# Changing a minibinder against a Streptococcus pseudopneumoniae membrane associated protein

The target is a membrane associated protein from Streptococcus pseudopneumoniae.

Target sequence: MYKPPVFTGGYDLTDLHHLFGLHKITRDYASQTIPAIQAGVFILEEYKNNPMYNDIIERISLYSFIGDIFYSKITSCCILAKDLSKNTMKLDVIFFEDRNKRSAILGLRRDKSGVFKPVTLHFTSAKKYAKVRKTDVKEIKWL

Starting binder: MKERFEELFEELRAIEEKKEPSPEAAQKALRLIFKFLSESEDGEAIVKVTLEDGTTLKVRISAR

All structures and binding outcomes here are computed predictions, and none comes from an experiment.

## Trial 1: A45E and R64Q

Binder A45, in strand 1, grazes target W142, while the terminal R64 forms a salt bridge with target D12. Against the starting design, the changes are predicted to be neutral and are not kept. E45 stays at the margin and Q64 lies against target Y11, so the salt bridge seems replaceable.

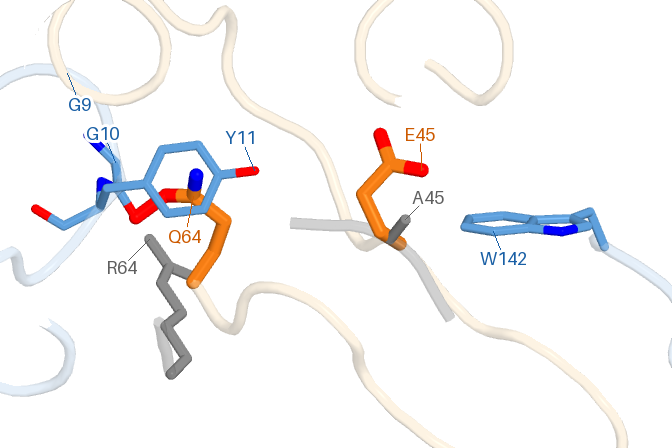
R64Q and A45E near target Y11 and W142, with the old binder overlaid on the new pose; old side chains are gray, new ones orange and target residues blue. Only one of the repeated predictions is pictured each time, with dashes for its possible hydrogen bonds; a bond that most other predictions lack is treated as absent in the text.

## Trial 2: S22N and E52D

Both positions are in binder loops. S22 brushes target I57, and E52 rests on target T135 and D136, hydrogen bonding to D136 and K138. The variant ranks about level with the start. N22 remains peripheral, and the shorter D52 keeps the backbone bond to D136, which may matter more than side-chain length.

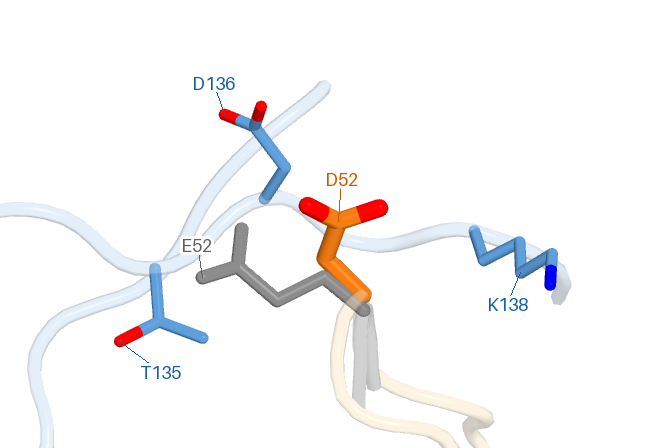
E52D beside target T135, D136 and K138.

## Trial 3: E6I and L30V

Binder E6, in helix 1, touches target Y71. L30, in helix 2, sits among the target's hydrophobic F20, I37, F42, L44 and I60. Neither a gain nor a loss is predicted. I6 still meets Y71, and V30 retains F20, I37 and I60, suggesting that a smaller aliphatic side chain covers enough of this patch.

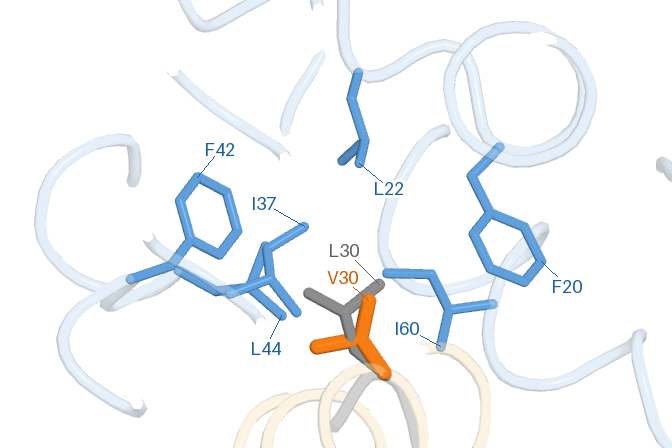
L30V among target F20, I37, F42, L44 and I60.

## Trial 4: E52R and R64W

Binder E52 lies near the like-charged target D136, whereas R64 pairs with the oppositely charged target D12. The ranking hardly moves. R52 makes a salt bridge to D136 and keeps its backbone bond, while W64 trades D12 for target T8 and G10. The effects could both be small, or they could cancel.

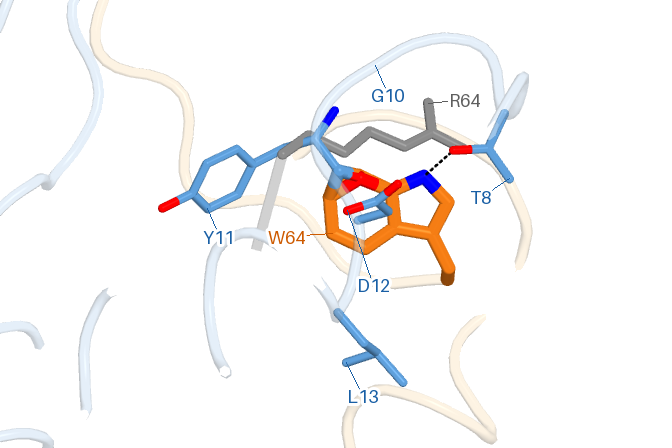
R64W near target T8, G10 and D12, with the old binder overlaid on the new pose.

## Trial 5: R31Y and K58V

Binder R31, in helix 2, skims the target from I37 to G40. K58, in strand 2, shares a backbone hydrogen bond with target F116. In silico, the variant matches the start. Y31 settles against G40, and V58 preserves the bond to F116, which needs no particular side-chain group.

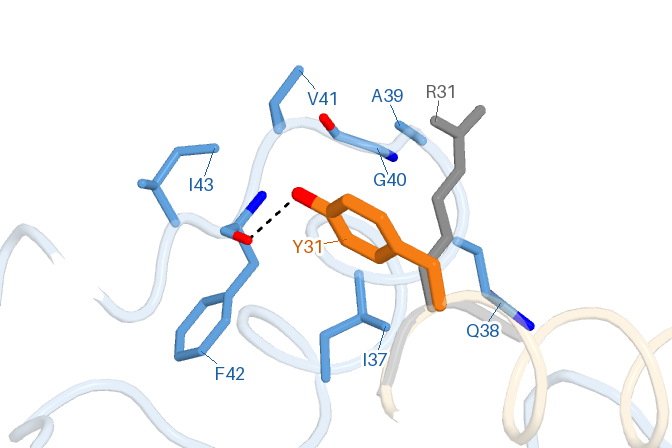
R31Y alongside the target stretch from I37 to I43.

## Trial 6: E6K and F9W

In binder helix 1, E6 contacts target Y71, and F9 contacts target Y63, I66 and G67. This pair is predicted to be neutral. K6 stays on Y71, while W9 lies over target S64, G67 and Y71. The larger ring apparently exchanges one packing surface for another.

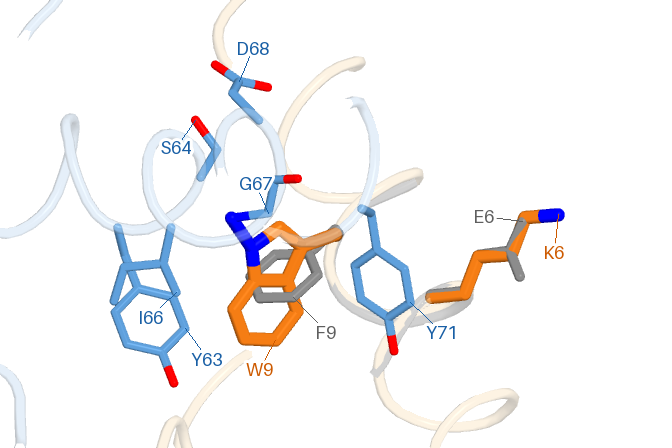
F9W and E6K facing target Y63, S64, I66, G67 and Y71.

## Trial 7: F5L and L30Y

Binder F5, in helix 1, leans on target W142, and L30 occupies the hydrophobic patch around target F20 and I60. The variant underperforms the start in silico and is dropped.

L5 still touches W142. Y30 hydrogen bonds to the backbone of target F42 but loses F20, and binder L12 loses target S64. Since valine is tolerated at position 30, tyrosine may be too bulky or polar there, although the smaller side chain at position 5 could also be responsible.

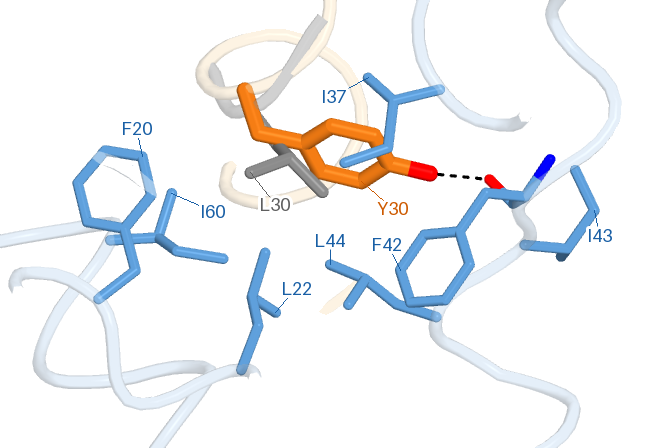
L30Y among target F20, I37, F42, L44 and I60.

## Trial 8: F34V and R64Y

Binder F34, in helix 2, reaches target L13, L16, F20, I34 and I37, and R64 has its salt bridge to target D12. The result ranks alongside the start. V34 touches only target I34, I37 and Q38, and Y64 rests on D12 without the charge pairing. Binder L12 again leaves target S64. The contacts do not explain why these losses cost so little.

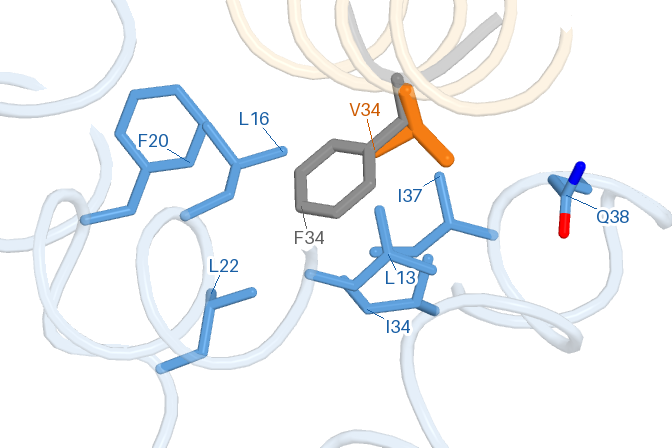
F34V with target L13, L16, F20, I34, I37 and Q38.

## Trial 9: A45Y and A63Q

Binder A45 has only glancing contact with target W142, and A63, in the terminal loop, touches target L16. Enlarging both makes no appreciable difference to the prediction. Y45 hydrogen bonds to target Y11, and Q63 spans target D15 and L16. Polar groups also bond with water, which may offset the value of these added contacts.

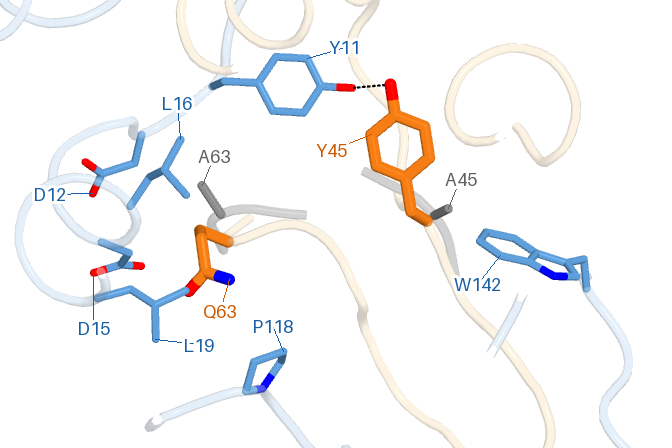
A63Q and A45Y near target Y11, D15, L16 and W142.

## Trial 10: K2R and I33V

Binder K2, in helix 1, lies against target Y71 and W142. I33, in helix 2, meets target L16, F20 and Y63. The changes are predicted to be neutral, leaving the start as the best design so far. R2 gives up Y71 and V33 gives up F20, so their remaining packing appears sufficient.

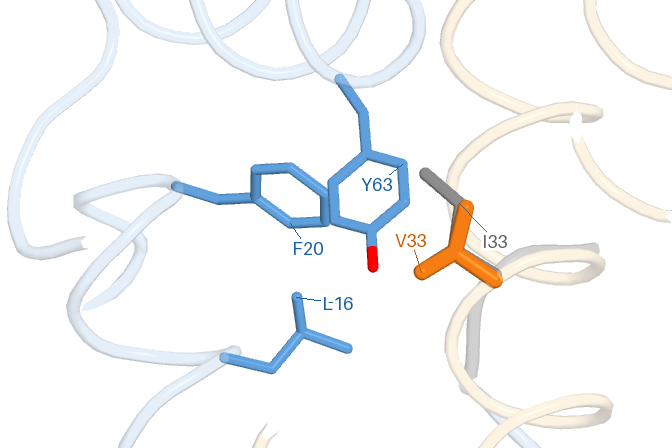
I33V against target L16, F20 and Y63.

## Trial 11: E6K and L37H

Binder E6 rests on target Y71, while L37, in helix 2, scarcely reaches target L13, L16 and Y63. This variant outperforms the start in silico, and both changes are carried forward.

H37 packs against L16 and hydrogen bonds to Y63, and K6 stays on Y71. Binder L8 also gains Y63, while L12 loses target S64. Histidine plausibly suits this spot by offering both a flat ring and a polar partner for tyrosine. The neutral result for E6K with F9W hints that H37 matters, but neither change is tested alone.

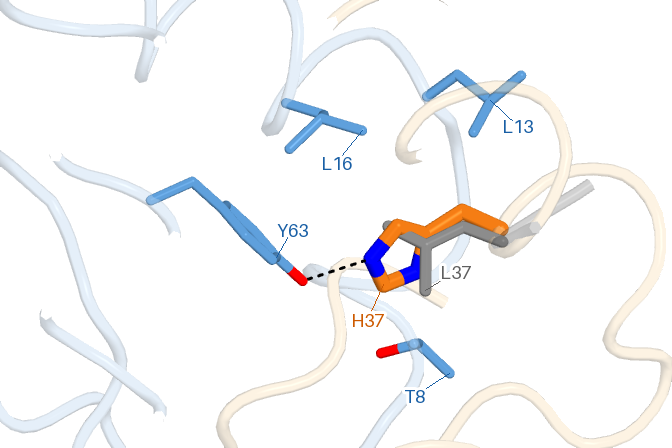
L37H near target T8, L13, L16 and Y63.

## Trial 12: K19Q and L30I

In the best design so far, binder loop residue K19 has no lasting target contact, and L30 fills its hydrophobic patch. The variant ranks about the same and is set aside. Q19 remains free, and I30 contacts target F20, L22, I37 and I60. Like valine and unlike tyrosine, isoleucine keeps F20, consistent with a preference for aliphatic side chains here.

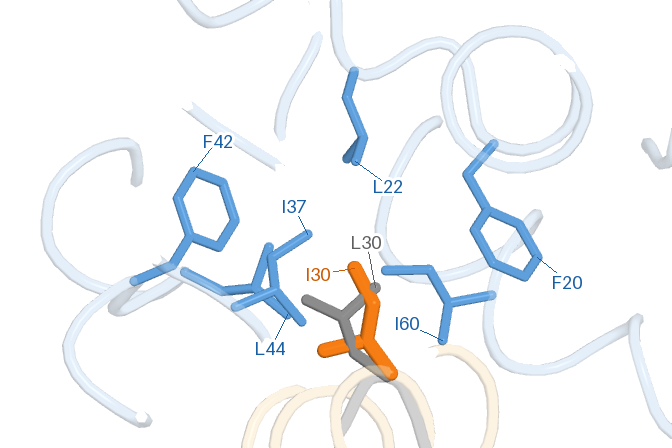
L30I among target F20, L22, I37 and I60.

## Trial 13: I46L and K48R

In binder strand 1, I46 and K48 form backbone hydrogen bonds with target L143 and K141, respectively, and both touch L143. The predicted effect is negligible. Those contacts survive, although R48 brings its positive charge near K141 and some helix 1 contacts shift. The intact strand pairing probably explains the tolerance.

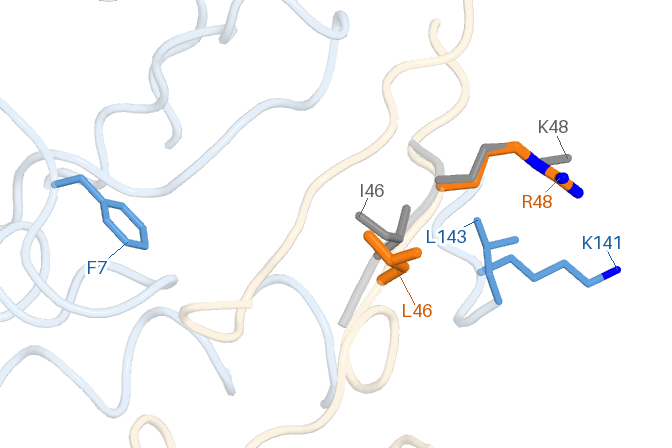
K48R and I46L beside target F7, K141 and L143.

## Trial 14: I61L and A63G

Binder I61, in strand 2, sits against target I66, F70 and W142, and A63 now only brushes target D12 and L16. Together the changes give a predicted gain, making this the best design so far.

L61 keeps the old partners and adds target P118. G63 forms a backbone hydrogen bond with target Y11. Binder H37 also gains Y11 and R60 gains target G10 and Y11, while I46 loses its packing against target L143. Leucine's different branching may fit the pocket better, and glycine's flexibility may let the tail approach the target loop. Their contributions cannot be separated.

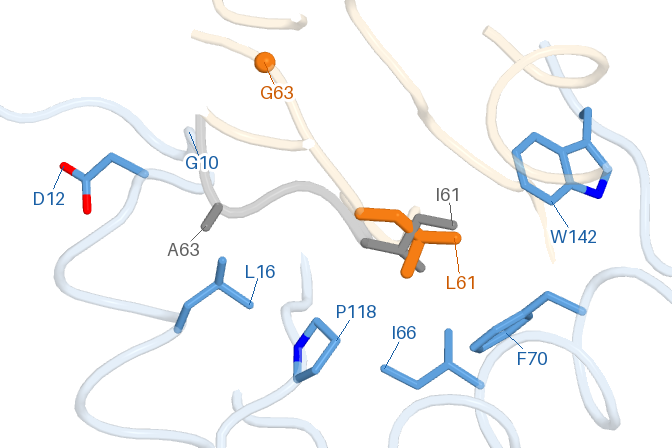
I61L and A63G with target G10, D12, I66, F70, P118 and W142.

## Trial 15: P21V and S22T

In the loop between the binder's helices, P21 lightly touches target I57 and S61, and S22 grazes I57. The variant ranks level with the best design so far. V21 packs against target I57, E58 and S61, while T22 stays marginal. Extra packing at this edge seems to offer little.

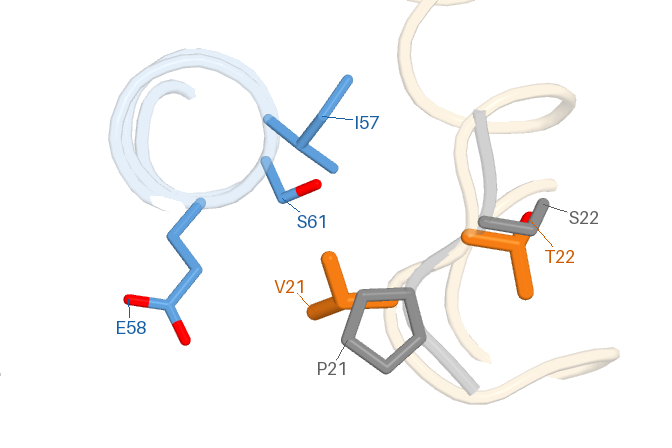
P21V and S22T near target I57, E58 and S61.

## Trial 16: E16K and K58L

Binder E16, in helix 1, hydrogen bonds to target S64, and K58 pairs with the backbone of target F116. The changes are predicted to be neutral. K16 loses its bond and sits near the positive target R99, so the contacts leave the lack of a penalty unexplained. L58 keeps the backbone pairing, as valine does.

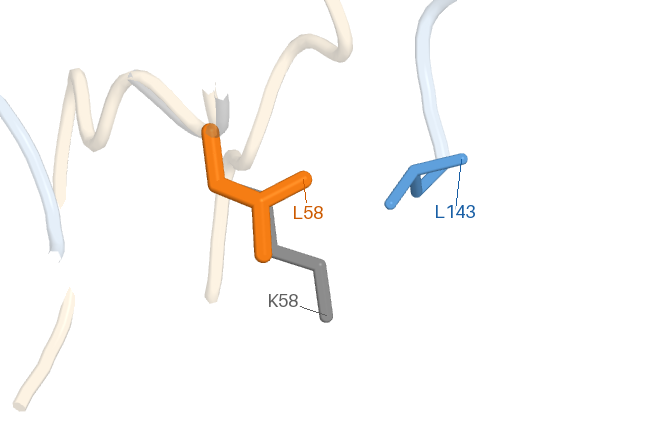
K58L with target L143.

## Trial 17: G54D and R60L

In binder strand 2, G54 has no persistent target partner. R60 lies along target G9, G10 and Y11 and hydrogen bonds to the backbones of G9 and F116. No clear gain or loss is predicted. D54 adds a salt bridge to target K138, while L60 loses G9 but retains the rest. One effect may balance the other.

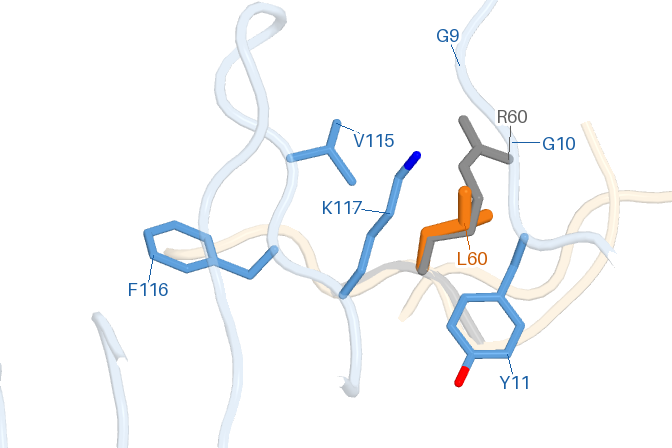
R60L near target G9, G10, Y11 and F116.

## Trial 18: E10D and R31E

Binder E10, in helix 1, makes no stable contact with the target, and R31 now rests on target G40. The ranking is essentially unchanged, and neither change is kept. D10 stays unengaged and E31 only skirts target I37, G40 and F42. With tyrosine also tolerated, position 31 looks permissive.

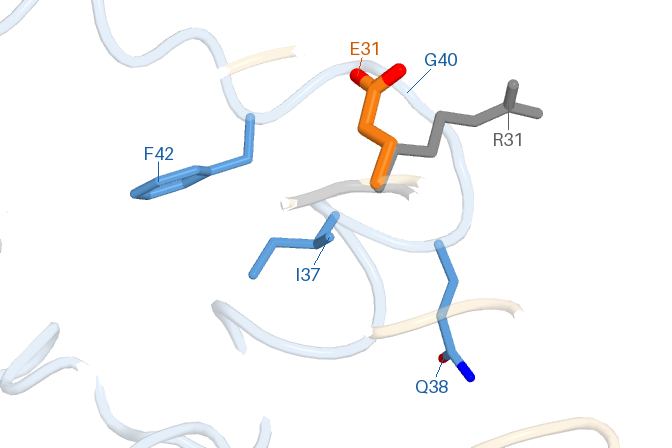
R31E beside target I37, Q38, G40 and F42.

## The final design

The best design overall comes from trial 14 and carries E6K, L37H, I61L and A63G. It ranks far better than the start in silico, and its interface is predicted with confidence.

Final binder: MKERFKELFEELRAIEEKKEPSPEAAQKALRLIFKFHSESEDGEAIVKVTLEDGTTLKVRLSGR

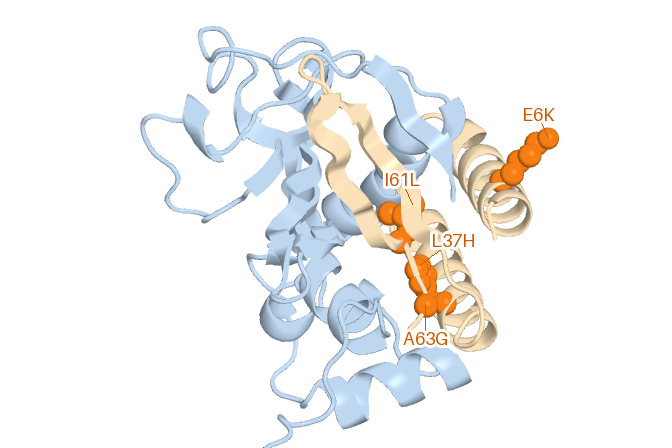
The whole final complex, with the target pale blue, the binder pale orange and side chains that differ from the start as orange spheres.

## What this target wants from a binder

The predictions favor hydrophobic helix faces with well-placed polar partners. Binder F9 covers target Y63, I66 and G67, while L30, I33 and F34 pack around target F20. Binder R13 pairs with target D68, and Q27 bonds to the backbone of target F42 and L44. At binder position 37, the favored design has a histidine that both packs and hydrogen bonds to target Y63, introduced together with K6.

They also favor intact strand pairing, with binder positions 46 to 52 running along target D136 to L143, and positions 58 and 60 bonding to target F116. Side chains can vary at 46, 48, 52, 58 and 60, while V47, V49, L57 and V59 supply hydrophobic packing. Leucine at 61 with glycine at 63 is preferred, a combination that reaches target P118 and the backbone of Y11.

Binder position 30 accepts leucine, isoleucine or valine, and the combination to avoid is tyrosine there with leucine at 5. Added salt bridges and larger side chains at the periphery bring no predicted gain in the pairs tried.